Side-chain edits to a minibinder against the ferric uptake regulation protein

An arginine on a helix of the bacterial ferric uptake regulation protein stood out in the site studied here, because the starting design, an 85-residue minibinder, met it with both acidic and nonpolar side chains. The structures and changes in binding described below all came from computation, not experiment.

Target sequence: MSLPAVEVSQTPESKFREYLASRKTPQRFTDQKRVLVEHIFAQHEHFDAEQLIENLKAAKKRVSRATVYRTLSSLVDAGLLRRIELGSRTVFDHDYGYPAHDHLVCEQCGSMTEFQSEELEALLEKVSAQNQFRAESHTLVVRGVCSACNAARAARHRPVM

Starting binder sequence: QWPDDELGRRVVAFLEAMLGPEDPPGLDPDEAAMHRDAQAWARGRATRAQRRRLARLLERLMAEIDDLDPEERAILQSAIARNRQ

Structure prediction before any mutation:
């Protein structure tokens, strides 16, 4: 009960099947892809590919490393996952079953803070309407330095010698 | 159809997409060897032993992937054939 759930009109599996069928070379929705989609969209937490591979092994799911990387790339291309770069590390997340949210990302420690802003949503709706644009989604990542890292940096920048 | 150096570059790009960036943590020895052998082949520096290992490992990788499209299959099959010669 840490996050409120919302109703959805279409499951991630259904959207992904449509995406795969729409490719110039249509691709099959295989058992391994189904296992991945079920695992990824059963939880809200962000993850990286290696963490997902470990979690699948712990859950005794037989999904190859190659299938994990291929499917993550396809889910991003389908608009079902967001890819967030944190220096040398790549993280994925999604909003399925939860209110849309955006991220503050600390480039020093990699911490991610989720936020929601009605003012931001209203602005995006206004801008979309002004351009006769039908917005279906957005992704906003604000990169910077978290309060903890900023405090540590300020301490290092006060050498009086 | 592709020259060896172009086919080699396509194989390296394919492996990076399949296995993650070069030298990710947790890459098993065969996956790491496949990466190294493909890079050596693309640079024209692979030994005969590396080429034979690359062909064997690519064949196993193809068996693990259940959604190869025709172009991907052609690239891997061509690379396997050329590295067995």
């Amino acid at each position: 009960m840490s996050l409120p759930a919302v109703e959805v009109s279409q499951t991630p599996e259904s959207k992904f099947r449509e995406y795969l069928a729409s490719r110039k070379t249509p691709q099959r929705f295989t058992d391994q892809k189904r296992v991945l989609v079920e695992h990824i969209f059963a939880q809200h937490e962000h993850f990286d590919a290696e963490q997902l591979i470990e979690n699948l092994k712990a859950a005794k799911k037989r999904v190859s490393r190659a299938t994990v990387y291929r499917t993550l790339s396809s889910l991003v291309d389908a608009g079902l996952l967001r890819r967030i770069e944190l220096g040398s590390r790549t993280v994925f997340d999604h909003d399925y079953g939860y209110p849309a949210h955006d991220h503050l990302v600390c480039e020093q420690c990699g911490s991610m803070t989720e936020f929601q802003s009605e003012e931001l949503e209203a602005l995006l709706e206004k801008v979309s309407a002004q351009n006769q644009f039908r917005a279906e989604s957005h992704t906003l990542v604000v990169r910077g330095v978290c309060s903890a890292c900023n405090a540590a940096r300020a301490a290092r920048h006060r050498p009086v010698m | 159809q592709w020259p060896d150096d172009e086919l080699g570059r396509r194989v390296v790009a394919f492996l990076e997409a399949m296995l993650g960036p070069e030298d990710p943590p947790g890459l098993d020895p065969d996956e790491a060897a496949m990466h190294r052998d493909a890079q050596a082949w693309a640079r024209g520096r692979a030994t005969r032993a590396q080429r034979r290992r690359l062909a064997r490992l690519l064949e196993r990788l193809m068996a693990e992937i259940d959604d190869l499209d025709p172009e991907e299959r052609a690239i891997l099959q061509s690379a396997i054939a050329r590295n067995r010669q």

That arginine, Arg70, formed salt bridges with binder Asp67 and Glu72, while the target's Arg65 paired with binder Glu31. Each round tested an edit against the working design, meaning the best variant up to that point.

Round 1 tested M18E in the binder's first helix, where Met18 rested against target Ala66 and Arg70. The variant underperformed in silico and was set aside. The model could not place it reliably on the target. A glutamate may look attractive beside an arginine, but partly burying a charge next to Ala66 may have cost more than it returned.

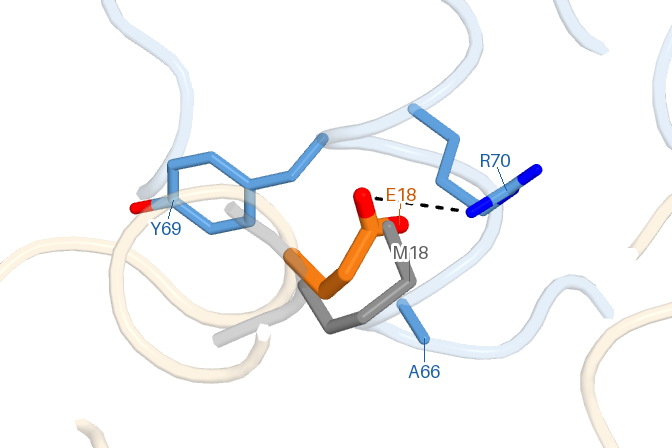
Binder edit M18E, with the old side chain in gray, the new one in orange, and target Ala66, Tyr69 and Arg70 in blue. Throughout, dashed lines are the polar contacts of just the one model drawn; the text goes by what most predictions agree on, which may be fewer bonds.

In round 2, D66L replaced a binder loop aspartate that lay against target Thr30. By the model, this variant was less likely to bind, so Asp66 stayed. No trustworthy complex emerged, though a leucine plausibly suited this polar, positively charged region less well than an acid did.

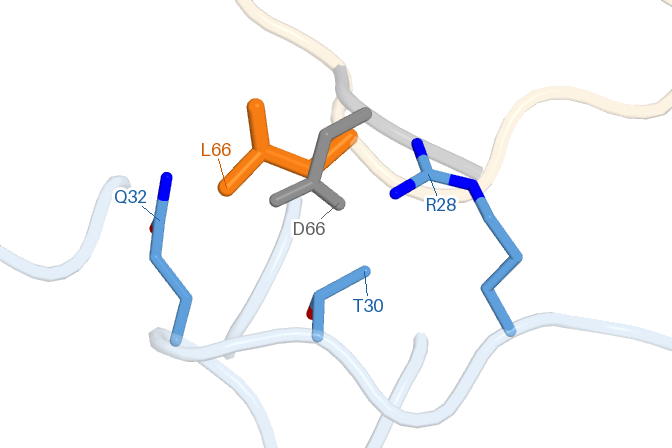
D66L, overlaid on the earlier design's pose, with target Arg28, Thr30 and Gln32.

Round 3 made E31D in the second helix, at the glutamate that formed a salt bridge with target Arg65. Predicted binding was about the same, and Glu31 was retained. Aspartate, one carbon shorter, only grazed the arginine, suggesting that this salt bridge contributed little at that stage.

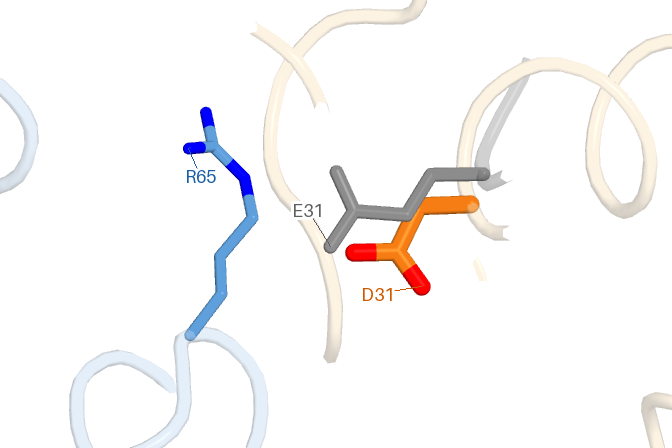
E31D beside target Arg65.

The edit in round 4 was L68W, at a binder loop leucine that just brushed target Arg70. It performed on a par with the working design in silico and was not kept. The tryptophan did settle against Arg70, a reminder that added contact need not improve a prediction.

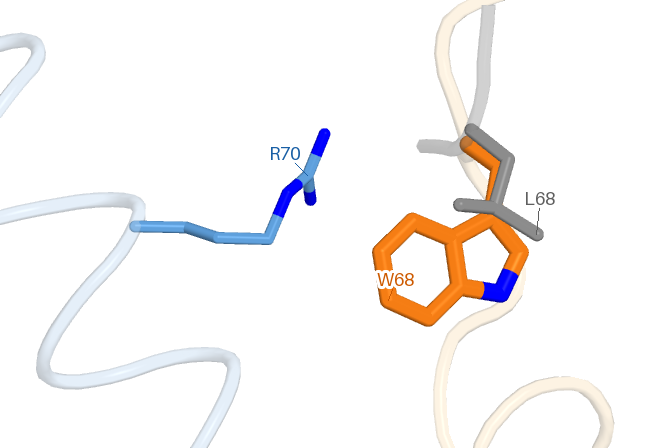
L68W beside target Arg70.

Round 5 tried W41F in the second helix, where Trp41 had no lasting contact with the target. The model rated the two versions about equally, and the tryptophan remained. Phenylalanine also stayed clear of the target, which probably explained the tie.

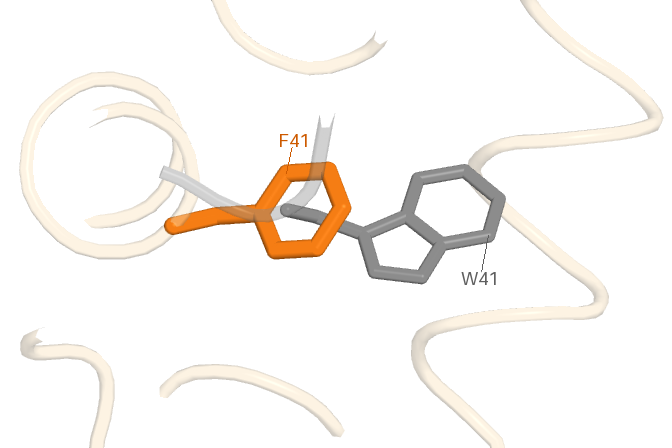
W41F, with no target residue near enough to draw.

Round 6 introduced P24S at a binder loop proline that lightly touched target Glu50 and Arg65. This variant outperformed the start by a wide margin in silico and became the working design. Serine kept those faint contacts and added another with target Tyr69, hardly enough to explain so large a gain. Removing the proline ring, which restricts the backbone, may have let the loop fit the target more comfortably.

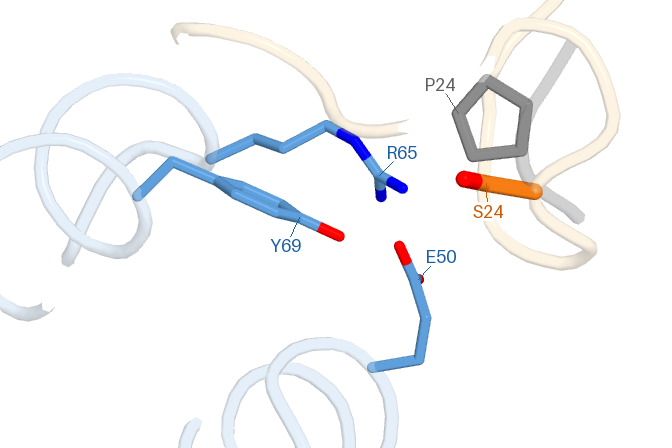
P24S with target Glu50, Arg65 and Tyr69.

With Ser24 in place, round 7 tested M18Y, at a methionine that now leaned on target Arg70. The model judged the variant far less likely to bind, and it was dropped. Tyrosine also lay against Arg70, so the contacts offered no explanation. Its rigid ring may have been too bulky for the space.

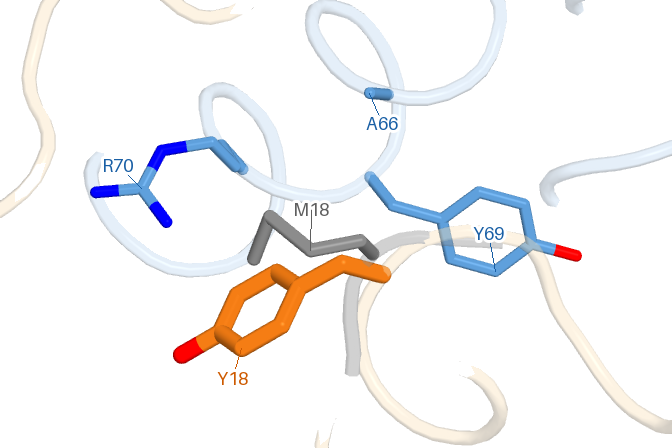
M18Y with target Ala66, Tyr69 and Arg70.

In round 8, I65E changed a binder loop isoleucine that sat against target Ala66 and Arg70. The computed outcome was essentially unchanged, and Ile65 stayed. The glutamate only skimmed target Ser64, Ala66 and Arg70. Meanwhile, binder Asp66 gained a salt bridge to target Arg28 and binder Asp67 lost its bridge to Arg70, so gains and losses may have cancelled.

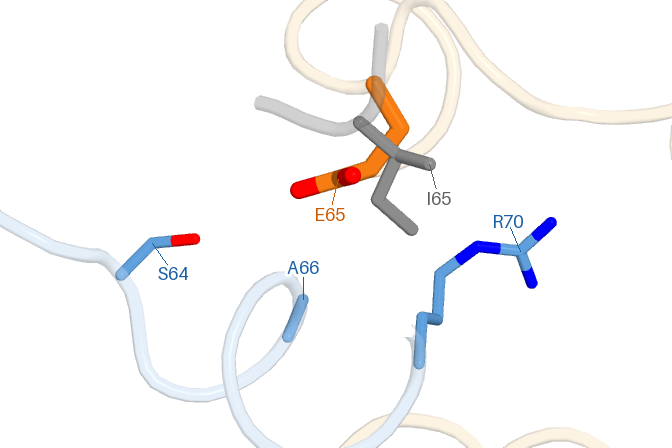
I65E with target Ser64, Ala66 and Arg70.

Round 9 made P25N, at a binder loop proline that pressed against target Glu50. It underperformed the working design in silico and was discarded. Asparagine made no persistent contact with the target, so losing the packing against Glu50 was a likely cause.

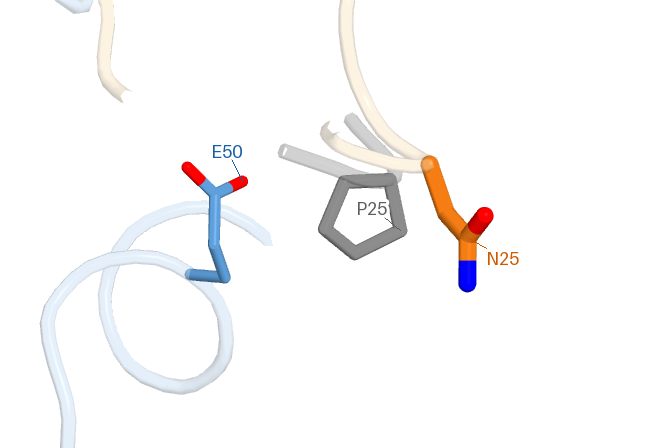
P25N with target Glu50.

Round 10 applied D4P to the first helix, where Asp4 sat outside the interface. Binding was about as likely as before, by the model, and the edit was not carried forward. Proline likewise made no stable target contact, and was perhaps tolerated because it came so early in the helix.

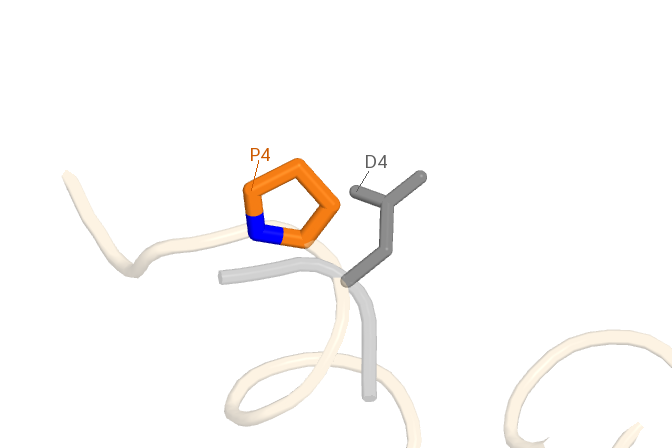
D4P, with no target residue within drawing range.

Round 11 tested E31P in the second helix, where Glu31 of the current working design only grazed target Arg65. The variant underperformed badly in silico and was rejected. Proline grazed Arg65 too, but binder Leu19 lost its packing against that arginine and binder Gly26 lost its backbone hydrogen bond to it. Proline lacks an amide hydrogen and may have distorted this part of the helix, displacing nearby residues.

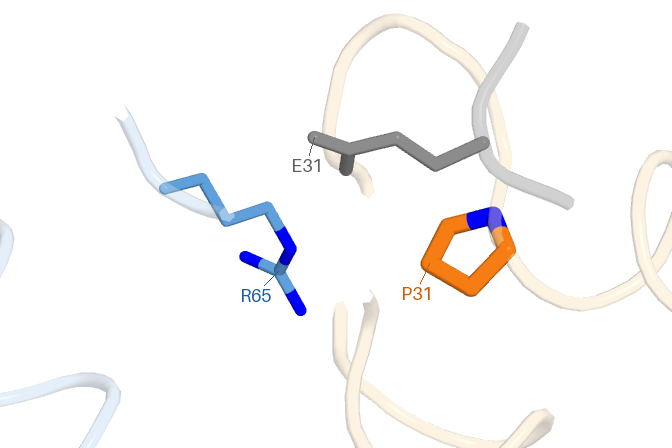
E31P, with the old binder overlaid on the new pose beside target Arg65.

In round 12, G26Y replaced the binder loop glycine that made a backbone hydrogen bond with target Arg65. By the model, binding became much less likely, so Gly26 was retained. Tyrosine preserved that bond and reached target Glu50, but Arg65 lost both a backbone hydrogen bond with binder Leu19 and its packing with binder Leu27. The loop probably needed glycine's small size or flexibility to close around the arginine.

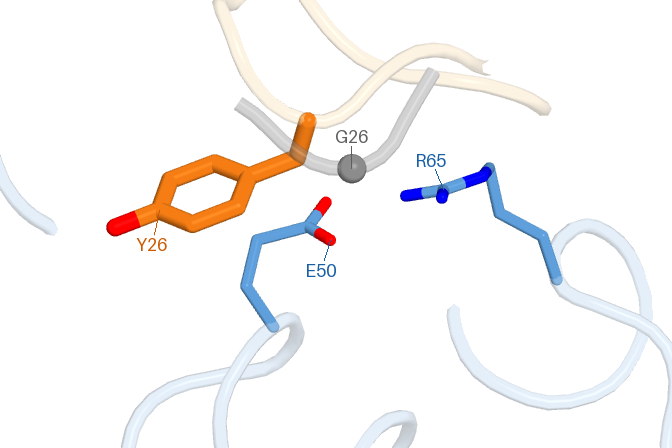
G26Y with target Glu50 and Arg65.

Round 13 tried P25R at the proline that rested on target Glu50. The variant came out level with the working design in silico, and Pro25 stayed. Arginine kept the packing against Glu50 and added salt bridges to target Asp48 and Glu54. Taken with the asparagine result, this suggested that contact with Glu50 mattered, while the extra charge pairs may only have offset the cost of immobilizing a long side chain.

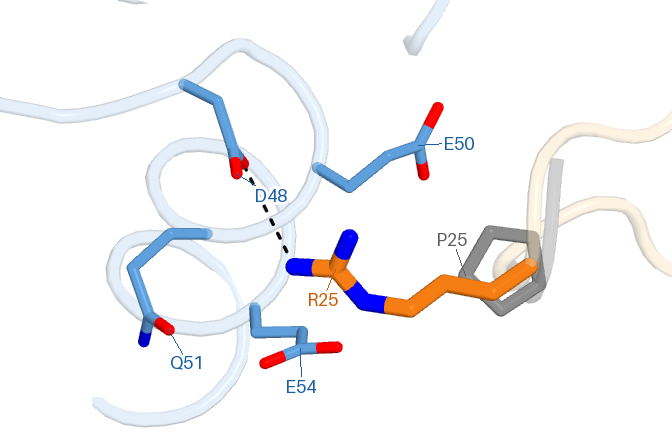
P25R with target Asp48, Glu50, Gln51 and Glu54.

The edit in round 14 was L7I, at a first-helix leucine with no sustained target contact. The prediction hardly moved, and the working design stood. Isoleucine did not engage the target either, as might be expected of a conservative swap outside the interface.

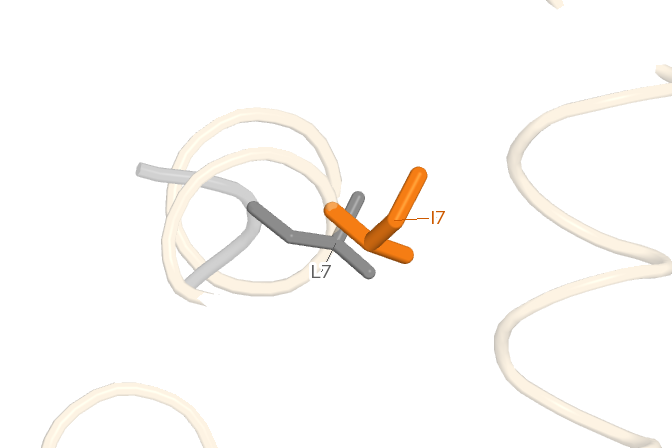
L7I, with no target residue close enough to show.

Round 15 introduced P21L at a binder loop proline in glancing contact with target Tyr69. The model found this variant less likely to bind, and it was left behind. Leucine held no steady contact with the target. So faint a lost contact seemed an incomplete explanation, and the proline may also have helped to shape the loop.

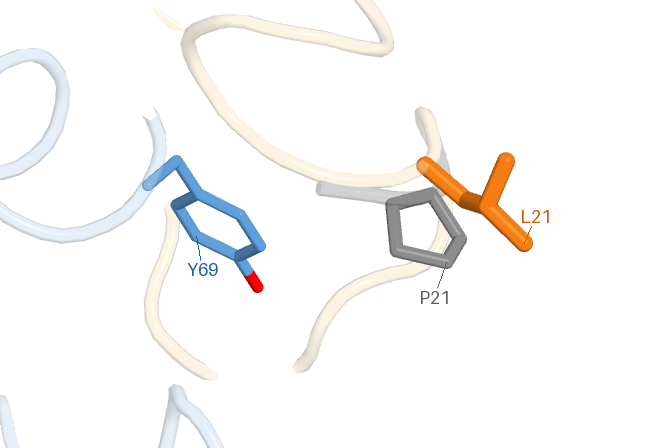
P21L with target Tyr69.

Round 16 tested M18T at the first-helix methionine lying against target Arg70. The variant outperformed the working design in silico and replaced it. Threonine nestled against both Ala66 and Arg70 and formed a hydrogen bond with the arginine. A compact, neutral side chain with a hydroxyl apparently offered Arg70 a polar partner without the charge of glutamate or the bulk of tyrosine.

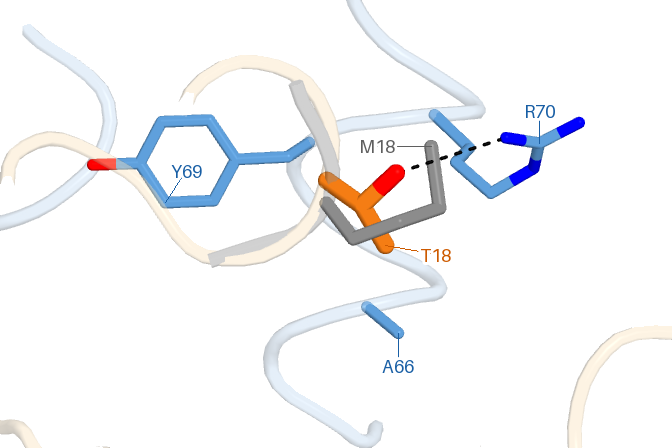
M18T with target Ala66, Tyr69 and Arg70.

The best design overall carried P24S and M18T. It far outperformed the start in silico, and its interface was predicted with confidence.

Final binder sequence: QWPDDELGRRVVAFLEATLGPEDSPGLDPDEAAMHRDAQAWARGRATRAQRRRLARLLERLMAEIDDLDPEERAILQSAIARNRQ

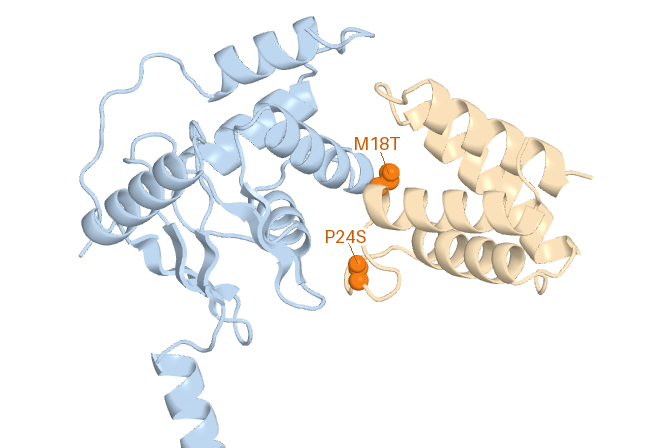
The whole final complex, with the target in pale blue, the binder in pale orange, and the side chains changed by M18T and P24S as orange spheres.

The predictions favored a binder that surrounded the target's Arg65 and Arg70. At Arg70, that meant a small, neutral hydrogen-bonding residue at binder position 18 and salt bridges from Asp67 and Glu72, with additional packing from Ile65, which could be exchanged for glutamate. An acid was preferred to leucine at binder position 66, where aspartate paired with target Lys33 in the final model. Target Arg65 was held by backbone hydrogen bonds with binder Leu19 and Gly26, packing from Leu19 and Leu27, and a salt bridge from Glu31, although aspartate had served about as well there.

In the binder loop facing target Glu50, the predictions favored serine at position 24, which hydrogen-bonded to Glu50 in the final model, and a residue at 25 able to pack against it, along with proline at 21 and glycine at 26. They disfavored glutamate or tyrosine at 18, leucine at 21, proline at 24 or 31, asparagine at 25 and tyrosine at 26. The edits outside the interface made no appreciable difference to predicted binding.